Substitutions in a minibinder against an archaeal DUF2087 domain-containing protein

A methionine on a helix of the target, an archaeal DUF2087 domain-containing protein, offered a hydrophobic foothold in an otherwise heavily charged site. The starting binder was a three-helix protein of 67 residues. All structures and binding effects described here were computed, and none was measured experimentally.

Target sequence: MDDLEEQISLYEAIIDVNYEYWITEHELDVDKEDFRLKVDLTYRMRFQKFPVGDEHIESRMDEICDEIGEEFLNQETVRKESAETTKLRERFLKSVEIFLRQKSMAYEQEYPQNRRLKRKDIRIIQRIDFMTDVIDDKNAYVDIFDELVEEGYFRLIEKGGHEKHDIFHVVEV

Starting binder sequence: SLDELYEEFLSVFSGGIYSDFRRAMDRAGDDDDARQRAVEEYKERRKARRERLEAIAEQYIDARRAQ

Predicted complex (target, then binder):
Amino acid sequence: MDDLEEQISLYEAIIDVNYEYWITEHELDVDKEDFRLKVDLTYRMRFQKFPVGDEHIESRMDEICDEIGEEFLNQETVRKESAETTKLRERFLKSVEIFLRQKSMAYEQEYPQNRRLKRKDIRIIQRIDFMTDVIDDKNAYVDIFDELVEEGYFRLIEKGGHEKHDIFHVVEV
Amino acid sequence: SLDELYEEFLSVFSGGIYSDFRRAMDRAGDDDDARQRAVEEYKERRKARRERLEAIAEQYIDARRAQ
Repeated sequence: MDDLEEQISLYEAIIDVNYEYWITEHELDVDKEDFRLKVDLTYRMRFQKFPVGDEHIESRMDEICDEIGEEFLNQETVRKESAETTKLRERFLKSVEIFLRQKSMAYEQEYPQNRRLKRKDIRIIQRIDFMTDVIDDKNAYVDIFDELVEEGYFRLIEKGGHEKHDIFHVVEV
Repeated sequence: SLDELYEEFLSVFSGGIYSDFRRAMDRAGDDDDARQRAVEEYKERRKARRERLEAIAEQYIDARRAQ
């Protein structure tokens, strides 16, 4: 009877040590089935017996395994959102380059004799240039535009009467 | 030695099996054949890891009993 209570207490201690290791090492690759296996084999290696738990210990093991499973879901969600944002950013930057190229080509065709404008003077944009062309992604592109301004890709050169009419220079890469 | 067996037991958990599976599923996207191959490889690697963990643990248990 005292031996059984001690065996249950030692099983709980092994669970707690392995859980502490899991949360401090933050190992993404240890799933709930591997956690259970590691704990049970560790007990067997130390005590030469199969682990014996009570109802309380089994409930605690289930709670820990549920937490491990939830952590994997949260990490997947965060990675998926970051990848989607990166794709939108790349598409937006490509749209800006296409816009500038089309603008440059149209100007050269309409004003072939005008030598006042240099290529750098044509690399200017406003927020409104992209708000009407990408209606389905409008809010996402506004956020991405502001991020690119903060990162120095778009430099403010003239304030407009409204924020959407501010004039930016697109820095060449 | 018992210390060496225990260190080997711990090293099995550093293999990255689930992380590799997750990456393979992401690369596969909607390709059903690639997804199935990723699932089967994951199952095989988990089975091999479990068998290795159990074998190391049994060696440790046997070695300790002989002392």

In the starting model, binder residues Tyr6, Phe9, Ala57, Tyr60 and Ile61, from helices 1 and 3, surrounded that methionine, Met45. Helix 2 lay against the target's Asp29, Phe72 and Glu76. Each variant was built on and compared with the working design, the best one up to that point.

(1) F9Y with R50F gave a large predicted loss of binding. The binder's Phe9 had rested against target Lys38, Leu41 and Met45, and its Arg50 against Leu37. The variant could not be placed reliably, so its contacts were unknown. A hydroxyl may be poorly accommodated in the nonpolar patch, but either substitution could have been responsible.

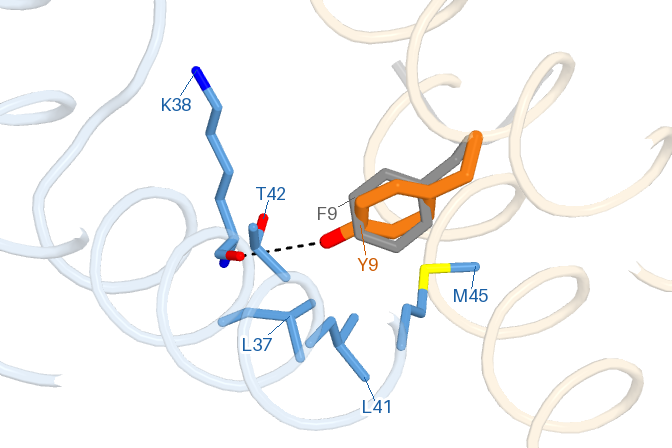
F9Y near target Lys38, Leu41 and Met45, with the old side chain in gray, the new one in orange and target residues in blue. Dashes in these pictures mark polar contacts in a single prediction; some don't hold up in repeat predictions, and the text doesn't count them.

(2) Computed binding went down sharply with Y18F and R49Q. The binder's Tyr18 had contacted target Asp29 and Phe72, while Arg49 had formed a salt bridge with Asp34. No dependable complex emerged. Removing a hydroxyl and a positive charge plausibly left this acidic stretch short of partners.

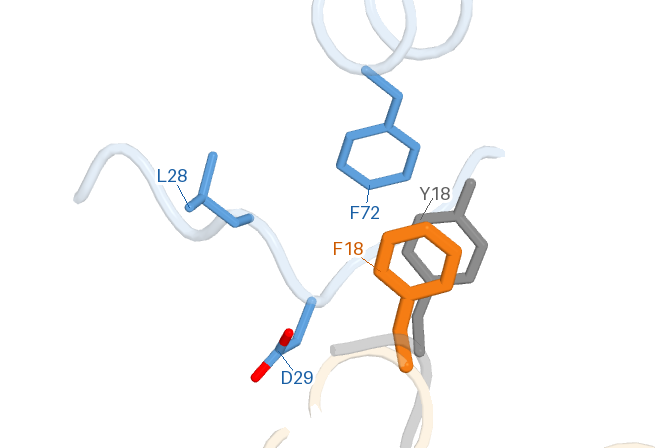
Y18F, overlaid on the earlier pose, with target Leu28, Asp29 and Phe72.

(3) Y60R, I61W and R65N were together predicted to diminish binding greatly. In helix 3, Tyr60 and Ile61 had covered target Met45, with Ile61 also reaching Arg44, whereas Arg65 only grazed Gln48. The variant's position was uncertain, but a new charge and a bulky indole may have disrupted the fit around the methionine.

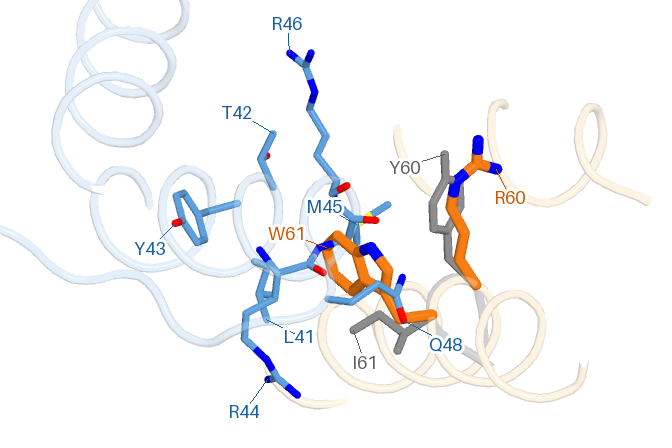
I61W and Y60R, overlaid on the earlier pose, near target Arg44, Met45 and Gln48.

(4) A large predicted loss followed F9M and L53F. Methionine replaced the binder's ring beside target Lys38, Leu41 and Met45, and phenylalanine enlarged a side chain that had only brushed Leu37 and Leu41. The binding geometry was unresolved. Both residues remained hydrophobic, which suggested that shape mattered here too.

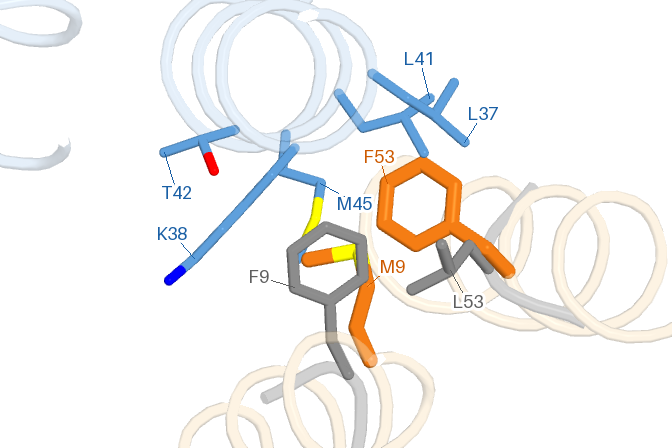
F9M and L53F, overlaid on the earlier pose, near target Leu37, Lys38, Leu41 and Met45.

(5) With R46H, A57E and R64L, computed binding fell steeply. The binder's Arg46 had paired with target Glu33, Ala57 had sat against Leu41 and Met45, and Arg64 had hydrogen-bonded to the backbone of target Met45 and Arg46. No trustworthy arrangement was found. Burying a carboxylate at position 57 was one plausible cost among several.

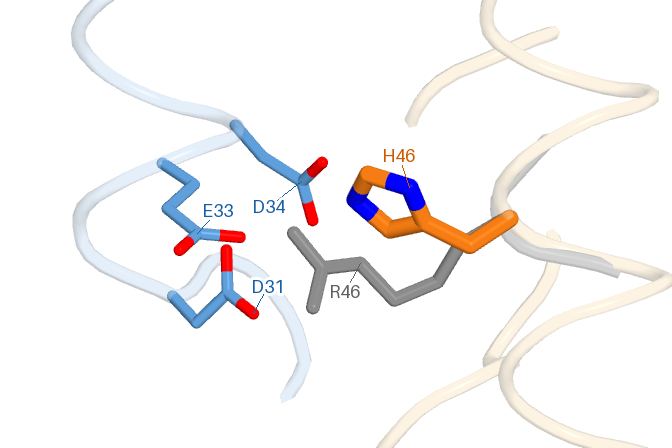
R46H, overlaid on the earlier pose, with target Asp31, Glu33 and Asp34.

(6) E58D and R64Q were predicted to diminish binding. They shortened the binder side chains that had supplied a salt bridge to target Arg44 and the backbone hydrogen bonds near Met45. Reduced reach might have mattered, although the modelled complex was too uncertain to tell.

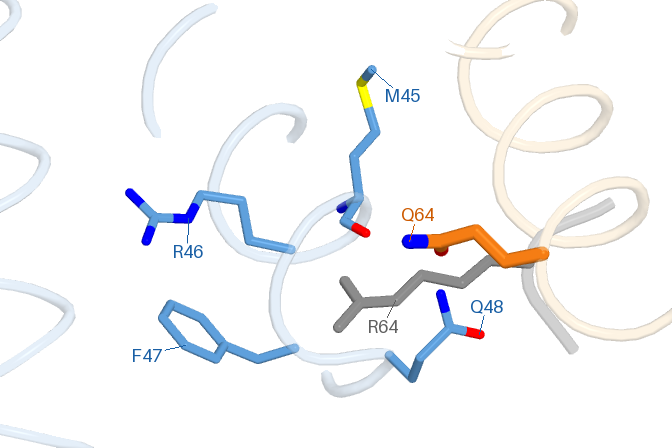
R64Q, overlaid on the earlier pose, with target Met45, Arg46 and Gln48.

(7) The pair A55D and I61A produced a predicted loss. Binder Ala55 had no persistent target contact, whereas Ile61 had lain against Arg44 and Met45. The variant was not docked with confidence; alanine presumably covered less of that surface, though an effect of Asp55 could not be excluded.

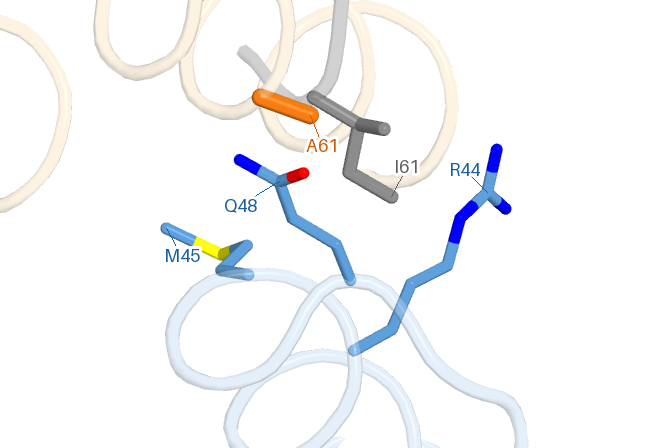
I61A near target Arg44, Met45 and Gln48.

(8) Computed binding went far down with F13I, R22K and A57V. The binder's Phe13 had touched target Lys38, and Arg22 had touched Glu76 while lying near the like-charged Arg79. Valine may have crowded Leu41 and Met45 where alanine had fitted, but without a reliable complex the cause remained open. Only the starting design was carried forward.

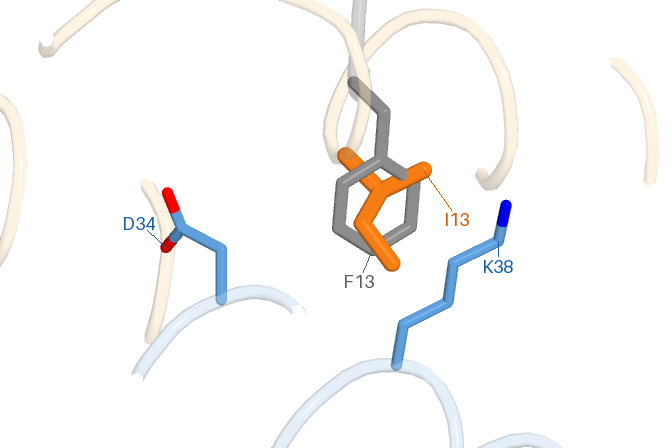
F13I, overlaid on the earlier pose, with target Asp34 and Lys38.

(9) F13V combined with Y60N brought a large predicted loss. The binder gave up aromatic rings that had met target Lys38 and Met45, respectively, and its placement became ambiguous. Small, polar asparagine was probably a poor cover for methionine, though its effect was not isolated.

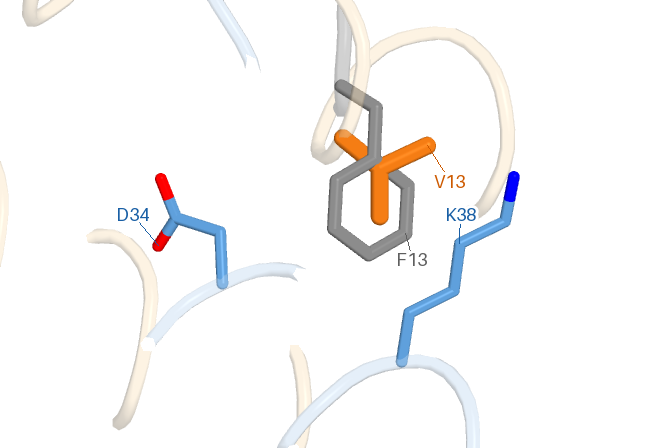
F13V, overlaid on the earlier pose, with target Asp34 and Lys38.

(10) S14R and G15E were predicted to boost binding. Neither binder position, both at the end of helix 1, held a lasting target contact before or after, so contacts did not explain the result. Replacing flexible glycine may have steadied the local backbone. This variant became the working design.

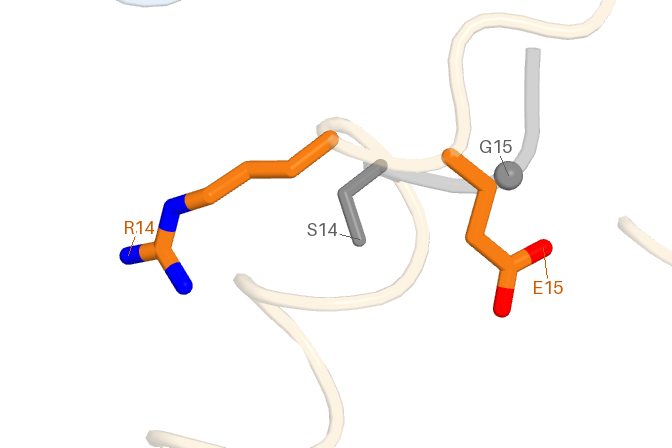
G15E and S14R, with no target residue close enough to be drawn.

(11) Y42M and R64Y yielded a large predicted gain. Binder Tyr42 had hydrogen-bonded to target Asp31; Met42 made no regular contact, and binder Tyr18 now took up a hydrogen bond to Asp31 and lay against Asp29 and Val30. Tyr64 kept the arginine's contact with target Gln48 but not its bond to the backbone of target Arg46. The binder's Arg46 also lost its salt bridge to Glu33, and Ile61 its contact with Met45. Better seating of Tyr18 may have outweighed these losses, although neither substitution could be credited alone. Both were kept.

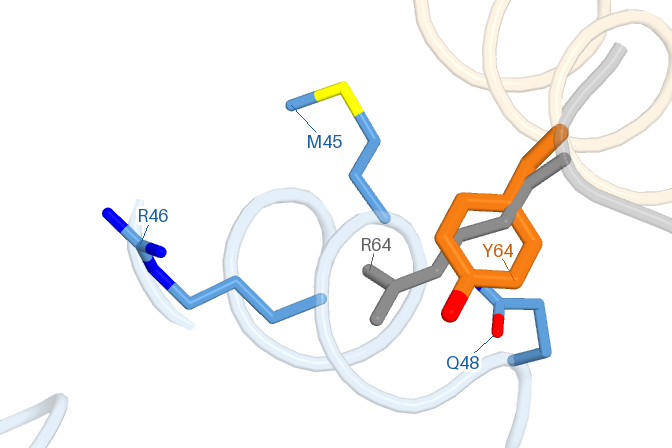
R64Y with target Met45, Arg46 and Gln48.

(12) Computed binding went down with L10A and R22E. Binder position 10 lost a marginal contact with target Lys38. Arg22 had hydrogen-bonded to Gln75 and stretched across Gln75, Glu76 and Arg79; Glu22 engaged only Arg79, through a salt bridge. The new ion pair apparently did not compensate for the lost coverage or the trimmed leucine, and the variant was set aside.

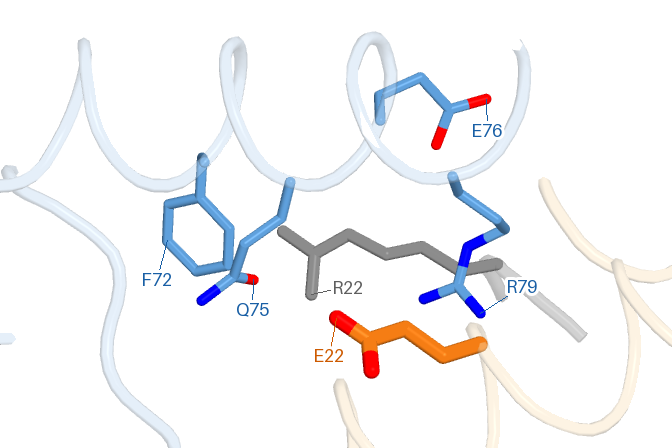
R22E with target Phe72, Gln75, Glu76 and Arg79.

(13) A predicted gain came from F21Y, R22F and D26R, all in helix 2. Phe21 had scarcely reached target Glu76, whereas Tyr21 hydrogen-bonded to it and also met Phe72. Phe22 gave up the arginine's Gln75 hydrogen bond and Arg79 contact, but settled against Phe72, Gln75 and Glu76. Position 26 traded a salt bridge with Arg79 for contact with Val78. Elsewhere, binder Arg14 paired with target Glu27, and Tyr18 came against Asp34. Aromatic packing around Phe72 likely contributed, and all three substitutions entered the working design.

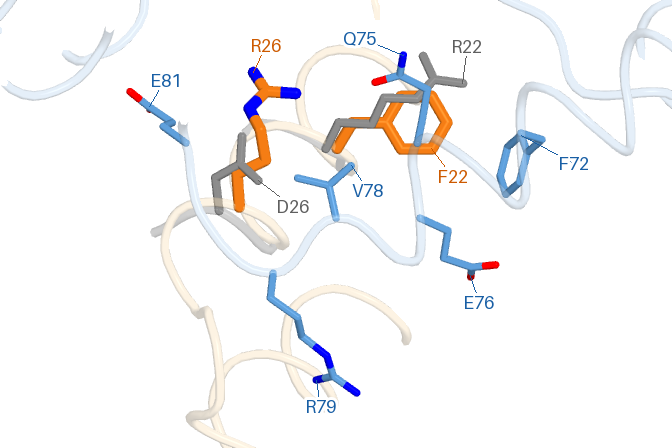
R22F and D26R, with the previous binder overlaid on the new pose, near target Phe72, Gln75, Glu76, Val78 and Arg79.

(14) Y18N with F22L was predicted to diminish binding severely. Binder Asn18 retained target Asp29 and Phe72 and bonded to the Leu28 backbone, but lost the tyrosine's contact with Val30 and its hydrogen bonds to Asp31 and Asp34. Leu22 reached only Glu76, leaving Phe72 and Gln75. The binder's Phe13 and Arg14 also disengaged from Leu28 and Glu27. The smaller side chains seemed unable to span the surface the rings had covered.

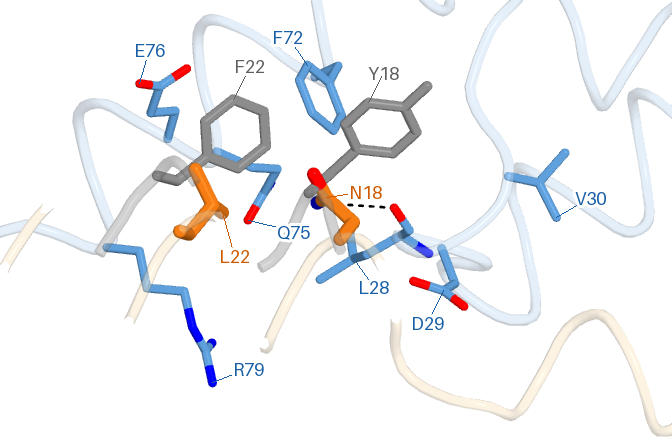
Y18N and F22L with target Leu28, Asp29, Val30, Phe72, Gln75 and Glu76.

(15) R27E, E54I and Y64K left computed binding essentially unchanged. Binder position 27 exchanged a glancing contact with target Glu151 for one with Lys80, and position 54 stayed at the fringe of Leu37 and Leu41. Lys64 held Gln48 and restored a hydrogen bond to the backbone of target Arg46. This may have offset the loss of binder Arg14's salt bridge to target Glu27 and Arg35's bond to the Glu76 backbone. The variant was not adopted.

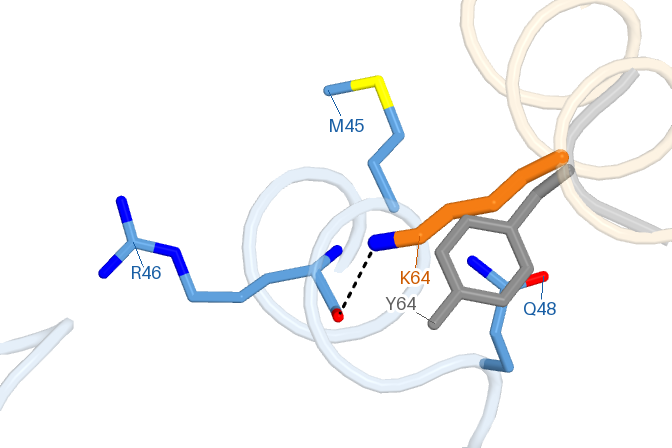
Y64K with target Met45, Arg46 and Gln48.

(16) Y21F and I61L resulted in a predicted loss. Without its hydroxyl, binder residue 21 lost the hydrogen bond to target Glu76 and all steady contact with Glu76 and Phe72. Leu61 kept Arg44 but shifted from Met45 to Gln48. Binder Tyr64 gained a hydrogen bond to Gln48, while Phe13 and Arg14 released Leu28 and Glu27. The hydroxyl probably helped anchor the ring, though the leucine may have shared the cost.

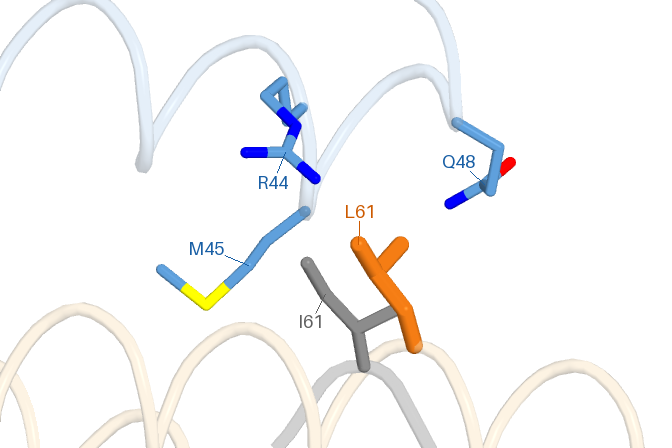
I61L with target Arg44, Met45 and Gln48.

(17) F13S and E58T made no appreciable difference to predicted binding. Binder Ser13 kept target Lys38 but lost Leu28 and Val30, and Thr58 abandoned the Arg44 salt bridge. Binder Glu54 gained contact with Leu37, while Gly29 and Arg35 lost hydrogen bonds to Arg79 and Glu76, respectively. Neither the ring nor the ion pair appeared essential in this background, so the losses in variants 6, 8 and 9 may have arisen from their other substitutions. The working design was retained.

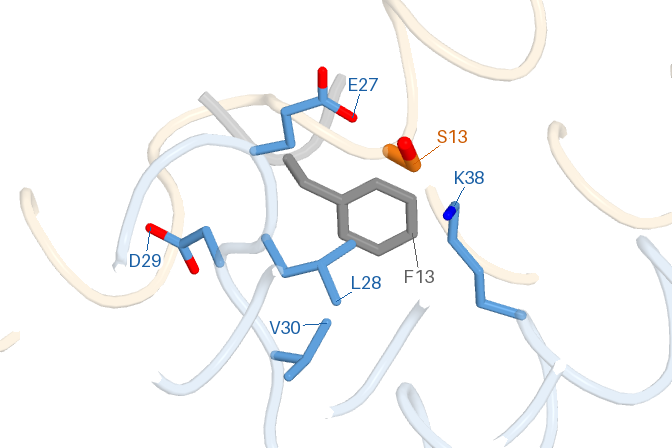
F13S with target Leu28, Val30 and Lys38.

The best design overall was variant 13, carrying S14R, G15E, F21Y, R22F, D26R, Y42M and R64Y. It showed a large predicted gain over the start and a confidently modelled interface.

Final binder sequence: SLDELYEEFLSVFREGIYSDYFRAMRRAGDDDDARQRAVEEMKERRKARRERLEAIAEQYIDAYRAQ

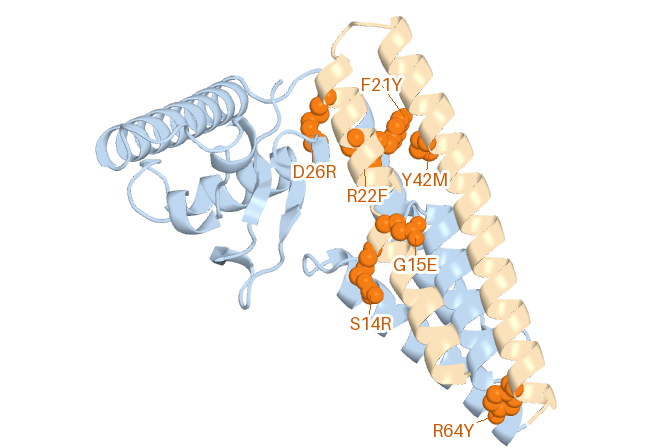
The final complex, with the target in pale blue, the binder in pale orange and side chains that differ from the start as orange spheres.

Although every substitution was tested alongside others, the predictions favored a binder engaging three regions. Around target Leu41 and Met45, they favored a close hydrophobic fit from Tyr6, Phe9, a small Ala57, Tyr60 and Ile61. At the acidic stretch from Asp29 to Asp34, they favored Tyr18 for both its ring and its hydroxyl, supported by helix 2 backbone hydrogen bonds to Asp29 and salt bridges from binder Arg46, Arg49 and Arg50. At target Phe72, Gln75 and Glu76, they favored two aromatics, the hydrogen-bonding Tyr21 and Phe22. Binder positions 13, 27, 54, 58 and 64 tolerated at least one alternative. The computed results argued against adding charge or bulk beside Met45, shrinking residues 18, 22 or 61, and removing the hydroxyl of Tyr18 or Tyr21.